# Minibinder designs against a Peptoniphilus DUF1659 protein

The target was a DUF1659 domain-containing protein from Peptoniphilus.

Target sequence: MAVQVKETKLMLKSVFADNSSGVMKRRTVTIKGINSKASKDNLYDLSNGLSPLIVGEFASSSLITEEVLSKNA

Starting binder sequence: DHIDSLPGIVTGAEEYFAMLARRFERARRAGDRRAFRRYRRKLRRSVRGGFRFIALFHPTYDPGTREAMRAIRRLRRSVEAVERYLQQ

Computed backbone of the complex, before any changes:
């Protein structure tokens, strides 16, 4: 019985830095359900496009891949 | 501080729009011309950014969930409301 990848999930993680309060705060926004065919350019632009909607300055964008493992009987 | 859902992102954006609008109105009432221009500019930037985010969303997000599409429609309505407010 071999282990198989049952599901692959893609998530886009965007990190913003806010120093306006005198204490650095990190705001992390994760968008789940990313289309496997989306280009990395579109993903980066989507992360950066959050900037005018969130307090803070855009710091980074990461694509996260999660594989759900299982054994089939 | 983590936001990990599209509805949560939209709620955060709406709260940010409301904060900007409150500061804009406070500056207007106080006759603070520098703050008035600053917050008007920020509100205008938020309108443009909101429409851009919505336009970028579809090619990058799996549209298989109705919740995500409802959240995007909610964001669009909020951005349009700010746009109308600024045109008054």
């Amino acid at each position: 019985m071999a282990v198989q990848v049952k599901e692959t999930k893609l998530m886009l993680k965007s990190v913003f830095a806010d120093n306006s309060s005198g204490v650095m705060k990190r705001r992390t926004v994760t968008i789940k359900g990313i289309n496997s065919k989306a280009s990395k350019d579109n993903l980066y632009d989507l992360s950066n496009g959050l900037s005018p909607l969130i307090v803070g300055e855009f710091a980074s964008s990461s694509l996260i891949t999660e594989e759900v493992l299982s054994k089939n009987a | 501080d983590h936001i990990d859902s599209l509805p949560g992102i939209v709620t955060g954006a709406e709260e940010y729009f409301a904060m900007l609008a409150r500061r804009f109105e406070r500056a207007r009432r106080a006759g603070d011309r520098r703050a008035f221009r600053r917050y008007r500019r920020k509100l205008r930037r938020s309108v443009r950014g909101g429409f851009r985010f919505i336009a970028l969303f579809h090619p990058t997000y799996d549209p298989g969930t109705r919740e995500a599409m409802r959240a995007i429609r909610r964001l669009r309505r909020s951005v349009e409301a700010v746009e109308r407010y600024l045109q008054q």

Every structure and binding outcome described here was computed, and none was measured.

## The helical face

The first design put leucine in place of the binder's Tyr16 and tyrosine in place of its Arg52. The predicted interaction kept the strength of the parent, meaning the best design so far, here the starting sequence. Tyr16 had covered target Pro52, Leu53 and Val55, whereas leucine reached only Leu53. Arg52 had just grazed target Asp45, and its replacement lay against target Gly49. A loss and a gain may have cancelled, and neither mutation was kept.

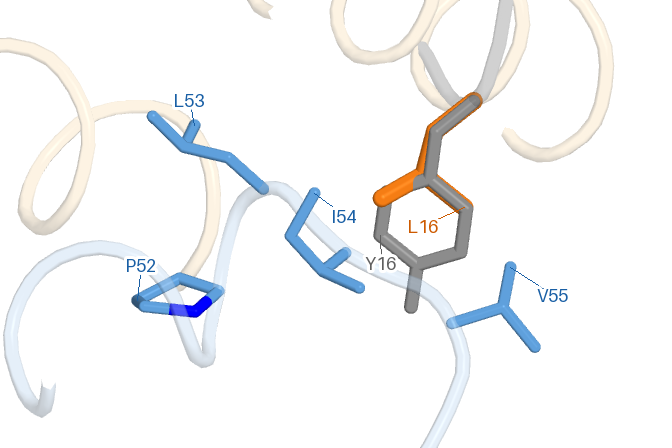
Leucine in place of binder Tyr16 beside target Pro52 to Val55, with the old side chain gray, the new one orange and target residues blue. In every panel, a dashed line is a polar contact in that particular model; a bond that most other predictions lack is treated as absent in the text.

Next came leucine in place of binder Phe57 and asparagine in place of Ala68. Compared with the parent, predicted binding was far stronger. Leu57 settled against target Leu46, which the phenylalanine had only brushed, while binder position 68 made no steady contact before or after. The smaller aliphatic side chain may have fitted the target helix better, though neither mutation was tried alone. This design became the parent.

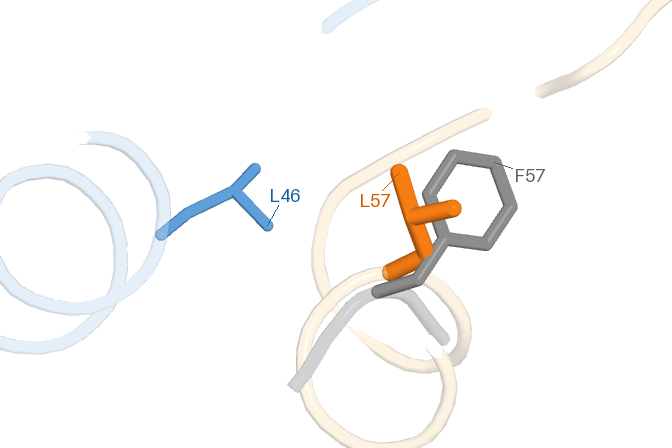
Leucine in place of binder Phe57, with target Leu46.

With isoleucine in place of Tyr61, the binder was predicted to perform better than the parent. The tyrosine had rested on target Ile31, Lys32 and Gly33, a stretch that isoleucine merely skimmed. Elsewhere, binder Ser5 gained a backbone hydrogen bond to target Thr30, and binder Ile3 and Thr60 met target Val29 and Leu46, respectively, although some other contacts lapsed. Removing the ring perhaps let the rest of the binder seat more closely. Ile61 was carried forward.

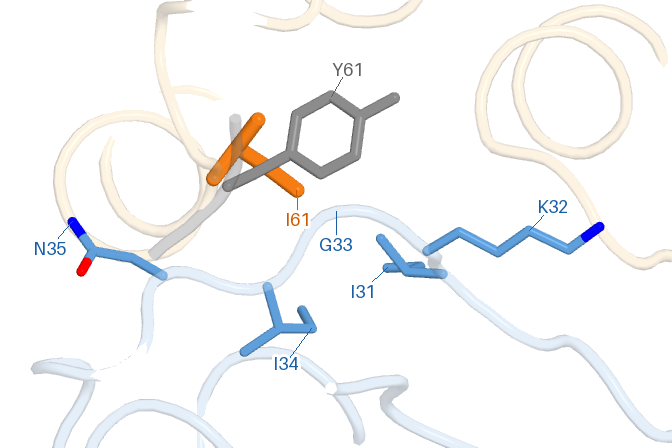
Isoleucine in place of binder Tyr61, alongside target Ile31 to Asn35.

## The strand pairing and the hydrophobic patch

Glutamine in place of binder Ile3 was combined with lysine in place of Leu57. The modelled interaction lost a great deal of strength against the parent. Ile3 had paired its backbone with target Thr28 and Thr30 and leaned on Val29. Glutamine only touched Thr28, and binder Asp1 and His2 lost contacts along the same strand. Lys57, meanwhile, let go of target Leu46. Both mutations put polar groups where hydrophobic packing had been, so either could have been responsible.

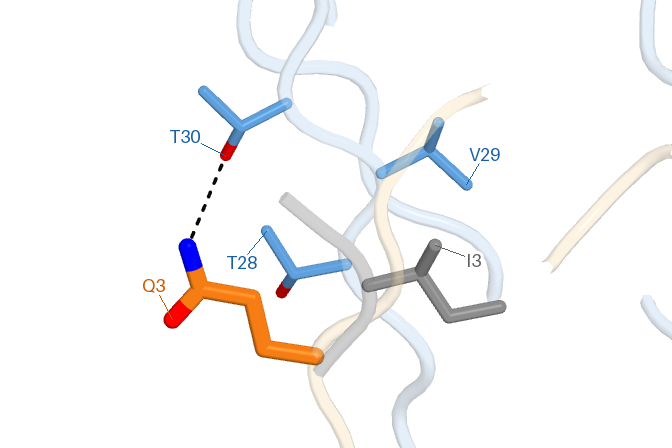
Glutamine in place of binder Ile3, opposite target Thr28, Val29 and Thr30.

Another design had tyrosine in place of binder Ile3 and glutamate in place of Asp4. Relative to the parent, computed binding was far weaker. Tyr3 lay on target Thr30 without the old backbone pairing, and Glu4, despite keeping the charge, lost the salt bridge to target Lys32. Contacts from binder Asp1 and His2 fell away again. The larger side chains may have disturbed the strand's alignment, but their shares could not be separated.

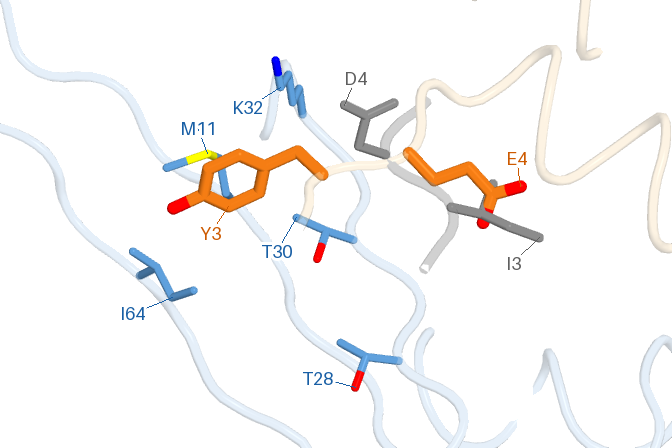
Tyrosine and glutamate in place of binder Ile3 and Asp4 near target Thr28, Thr30 and Lys32, with the old binder laid onto the new pose.

A binder with tryptophan in place of Tyr16 and leucine in place of Arg45 was predicted to perform on par with the parent. Trp16 kept the packing on target Leu53 and Val55, gave up Ile54 and hydrogen-bonded to the backbone of Pro52. Leu45 scarcely reached that proline, on which the arginine had rested. The exchange appeared even, and the parent stayed.

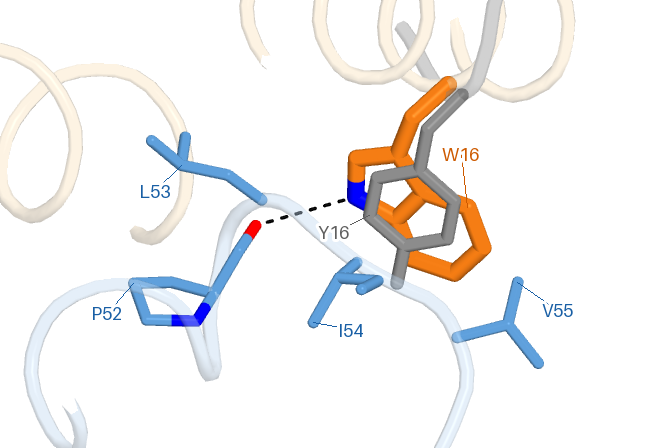
Tryptophan in place of binder Tyr16, with target Pro52, Leu53, Ile54 and Val55.

With methionine in place of binder Ile3 and isoleucine in place of Met19, the modelled interaction held the parent's strength. Met3 retained target Val29 and the backbone bond to Thr30 and also reached Ile54, although the pairing with Thr28 was lost. Binder position 19 stayed off the interface. Methionine, hydrophobic and flexible, probably stood in for isoleucine more readily than glutamine or tyrosine. Neither mutation was retained.

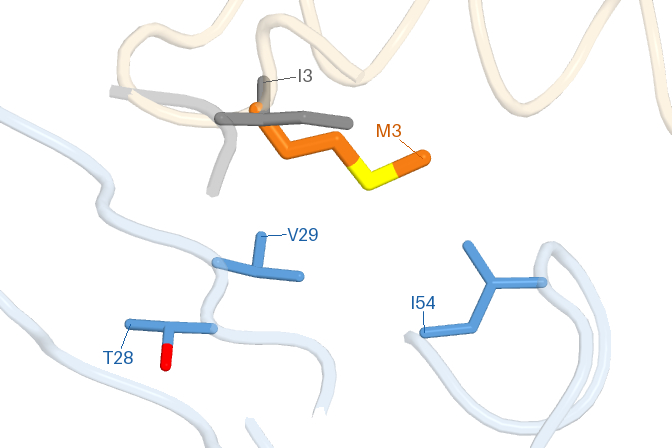
Methionine in place of binder Ile3, near target Thr28, Val29 and Ile54.

Tyrosine in place of binder Ala13 came with histidine in place of Phe53. Set against the parent, predicted binding was much weaker. Phe53 had spanned target Leu46, Gly49, Leu50 and Leu53. Histidine hydrogen-bonded to the Gly49 backbone but no longer reached Leu50 or Leu53. Tyr13 pressed on target Leu53, which alanine had hardly met. A polar ring on this hydrophobic patch was a plausible cause, as was crowding by the tyrosine.

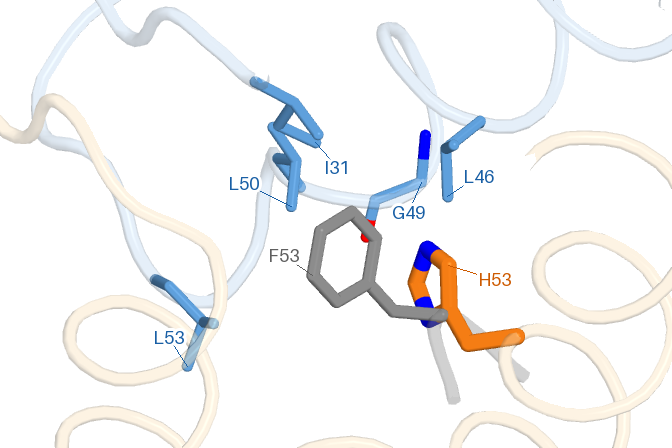
Histidine in place of binder Phe53, among target Ile31, Leu46, Gly49, Leu50 and Leu53.

With asparagine in place of Leu56 as its only mutation, the binder was expected to perform worse than the parent. Leucine had lain across target Asp45 and Leu46, while asparagine made only glancing contact with Leu46. Binder Ser5 also lost its backbone bond to target Thr30. Since the two side chains are fairly close in size, the loss of hydrophobic surface was the likelier explanation.

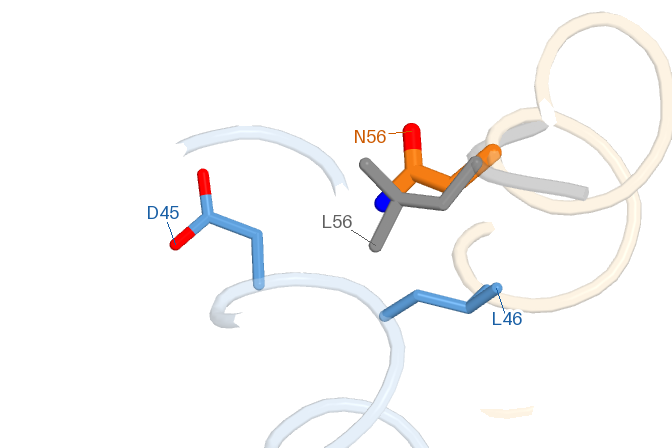
Asparagine in place of binder Leu56, beside target Asp45 and Leu46.

## The amino terminus and the second helix

With tyrosine in place of binder Asp1, the predicted interaction kept the parent's strength. The salt bridge to target Arg27 became a hydrogen bond, while packing on that arginine and the backbone bond to target Thr28 survived. The negative charge seemed dispensable, and the parent was unchanged.

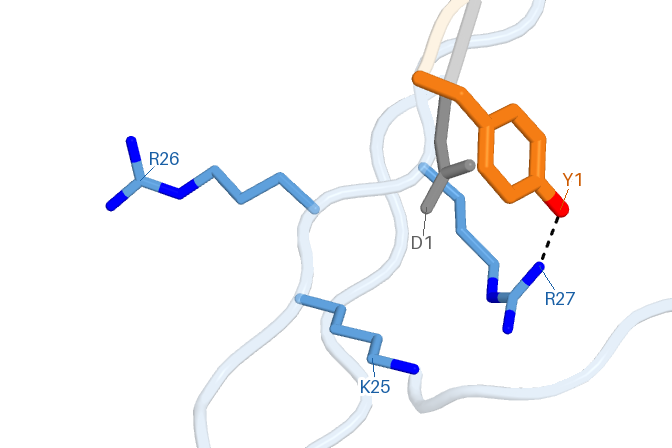
Tyrosine in place of binder Asp1, near target Lys25, Arg26 and Arg27.

Serine in place of binder His2 was paired with valine in place of Thr60. Versus the parent, computed binding was equivalent. Serine touched target Thr28 as histidine had. Valine, shaped much like threonine, preserved the backbone bond to target Asn35 and the packing on Ile34 and Leu46, and added Ala38, Asn42 and Leu43. The extra contacts brought no evident benefit, and neither mutation was kept.

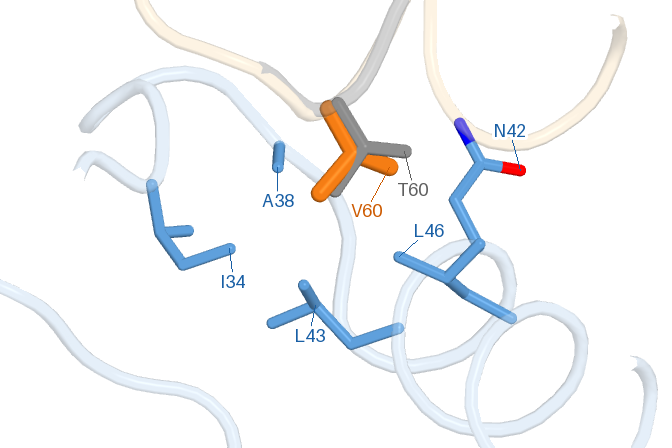
Valine in place of binder Thr60, among target Ile34, Ala38, Asn42, Leu43 and Leu46.

A binder with lysine in place of Asp1 was predicted to do about as well as the parent. It lost both the salt bridge and the packing with target Arg27 but kept the backbone bond to Thr28. That even a charge reversal was tolerated suggested this side chain mattered little. The parent kept its aspartate.

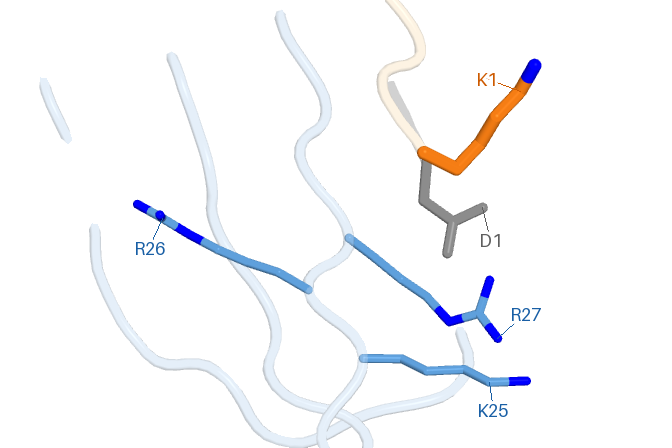
Lysine in place of binder Asp1, with target Lys25, Arg26 and Arg27.

With aspartate in place of binder Arg52 and phenylalanine in place of Leu56, the modelled interaction lost much of the parent's strength. Phe56 met target Asp45 and Leu46 just as leucine had, and Asp52 gave up only faint contacts with target Asp45 and Gly49. Farther off, binder Ser5 and Asn68 lost hydrogen bonds to the backbone of target Thr30 and Lys32, respectively. The local contacts explained little, though repulsion from target Asp45 or displacement by the larger ring was possible.

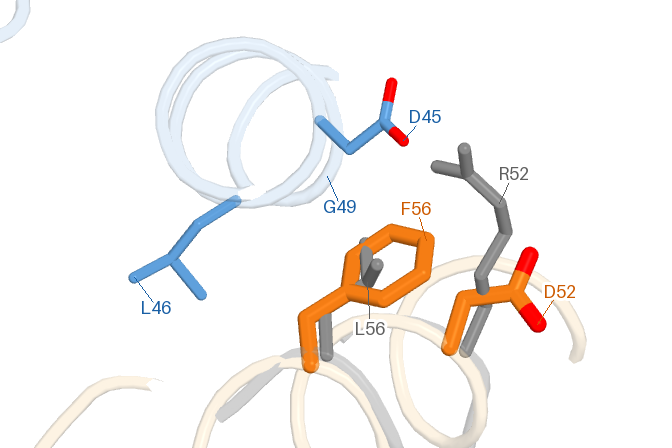
Phenylalanine in place of binder Leu56 and aspartate in place of Arg52, facing target Asp45, Leu46 and Gly49.

## The strand, its loop and the flanking helices

One design carried leucine in place of binder Asp4 and isoleucine in place of Asn68. Next to the parent, predicted binding was weaker. Target Lys32 lost both its salt bridge with Asp4 and the hydrogen bond from Asn68 to its backbone. The strand also appeared to slip register, with Leu4 now pairing with target Thr28 and Thr30. The two polar residues may have helped position it, though their effects were not separated.

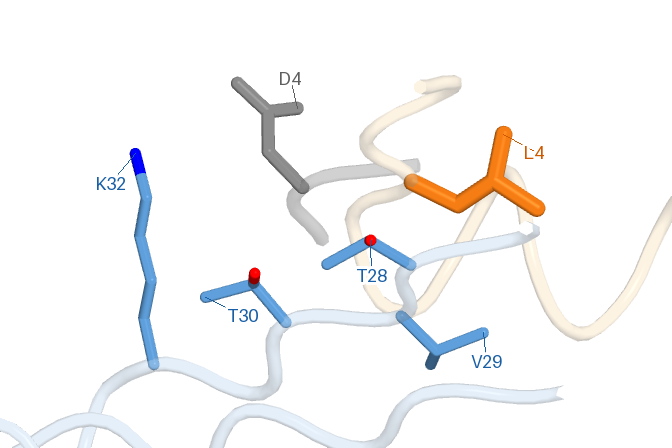
Leucine in place of binder Asp4, along target Thr28, Val29, Thr30 and Lys32.

With isoleucine in place of Ser5 and phenylalanine in place of Ala13, the binder was predicted to perform far worse than the parent. Ile5 lacked serine's backbone bond to target Thr30. Phe13 reached target Leu53, but binder Phe17 lost its hold on that residue. Either a shortened strand pairing or competition between the rings could have accounted for the drop.

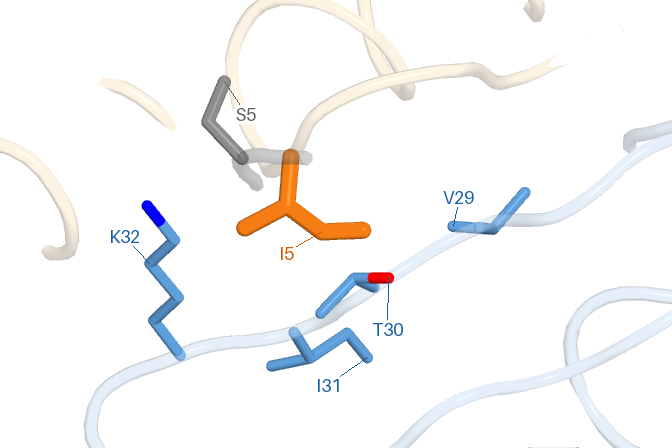
Isoleucine in place of binder Ser5, beside target Val29 to Lys32.

With glutamate in place of binder Asp1, the computed interaction matched the parent's strength. Glutamate kept the salt bridge to target Arg27 and the backbone bond to Thr28, and added a backbone bond to Arg26. Extending the pairing at this end apparently counted for little, and the mutation was not kept.

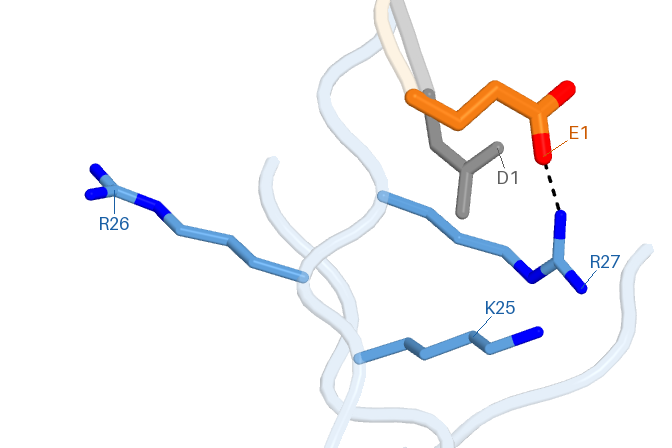
Glutamate in place of binder Asp1, near target Lys25, Arg26 and Arg27.

Isoleucine in place of binder Ala13 came with leucine in place of Pro59. Compared with the parent, predicted binding was stronger. Ile13 turned alanine's marginal contact with target Leu53 into steady packing. Leu59, like the proline, only skirted the target, but neighbouring binder Thr60 gained contacts with target Ala38, Asn42 and Leu43. Isoleucine may have filled a space too tight for a ring, or removing proline may have relaxed the helix end. Both mutations passed into the new parent.

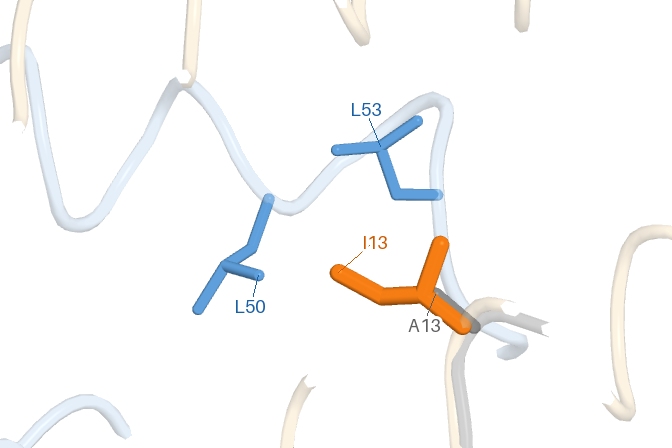
Isoleucine in place of binder Ala13, with target Leu50 and Leu53.

On this background, glutamate in place of binder Asp1 was predicted to perform on par with the parent. Here aspartate had made only the backbone bond to target Thr28, and glutamate added a backbone bond to Arg26 and a salt bridge to Arg27. The terminal side chain again seemed unimportant, and aspartate stayed.

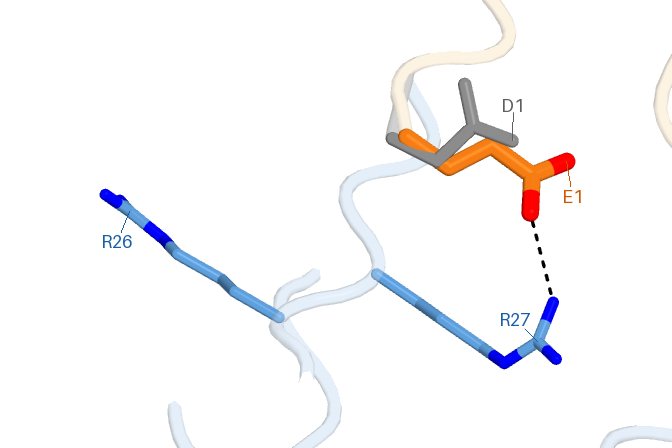
Glutamate in place of binder Asp1, beside target Arg26 and Arg27.

## The interface as a whole

The best design had isoleucine in place of Ala13, leucine in place of both Phe57 and Pro59, isoleucine in place of Tyr61 and asparagine in place of Ala68. It was predicted to bind far better than the starting binder, and its interface was modelled with confidence.

Its sequence was: DHIDSLPGIVTGIEEYFAMLARRFERARRAGDRRAFRRYRRKLRRSVRGGFRFIALLHLTIDPGTRENMRAIRRLRRSVEAVERYLQQ

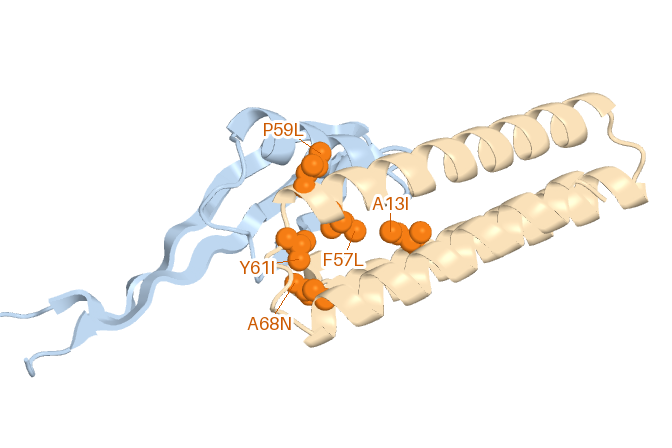
The whole final complex, with the target pale blue, the binder pale orange and side chains that differ from the start as orange spheres.

The predictions favored a binder that paired a short strand with target Thr28 to Thr30 and covered target Leu46, Leu50 and Leu53 with hydrophobic side chains. Along the binder's strand and loop, that meant isoleucine or methionine at position 3, Ser5 continuing the pairing, and Asp4 joining Asn68 in holding target Lys32. On the binder's helices, it meant phenylalanine at 53, leucines at 56 and 57 and isoleucine at 13, with isoleucine preferred over tyrosine in the loop at 61. Binder position 1 accepted every side chain tried, and positions 2, 16 and 60 also appeared tolerant.

The predictions disfavored designs with polar residues at binder positions 3, 53, 56 or 57, aromatic rings at 3, 13 or 56, aspartate at 52, or replacements for Asp4 and Ser5. Of these preferences, only leucine over asparagine at 56, isoleucine over tyrosine at 61 and the tolerance at 1 rested on single mutations, and the rest were inferred from pairs.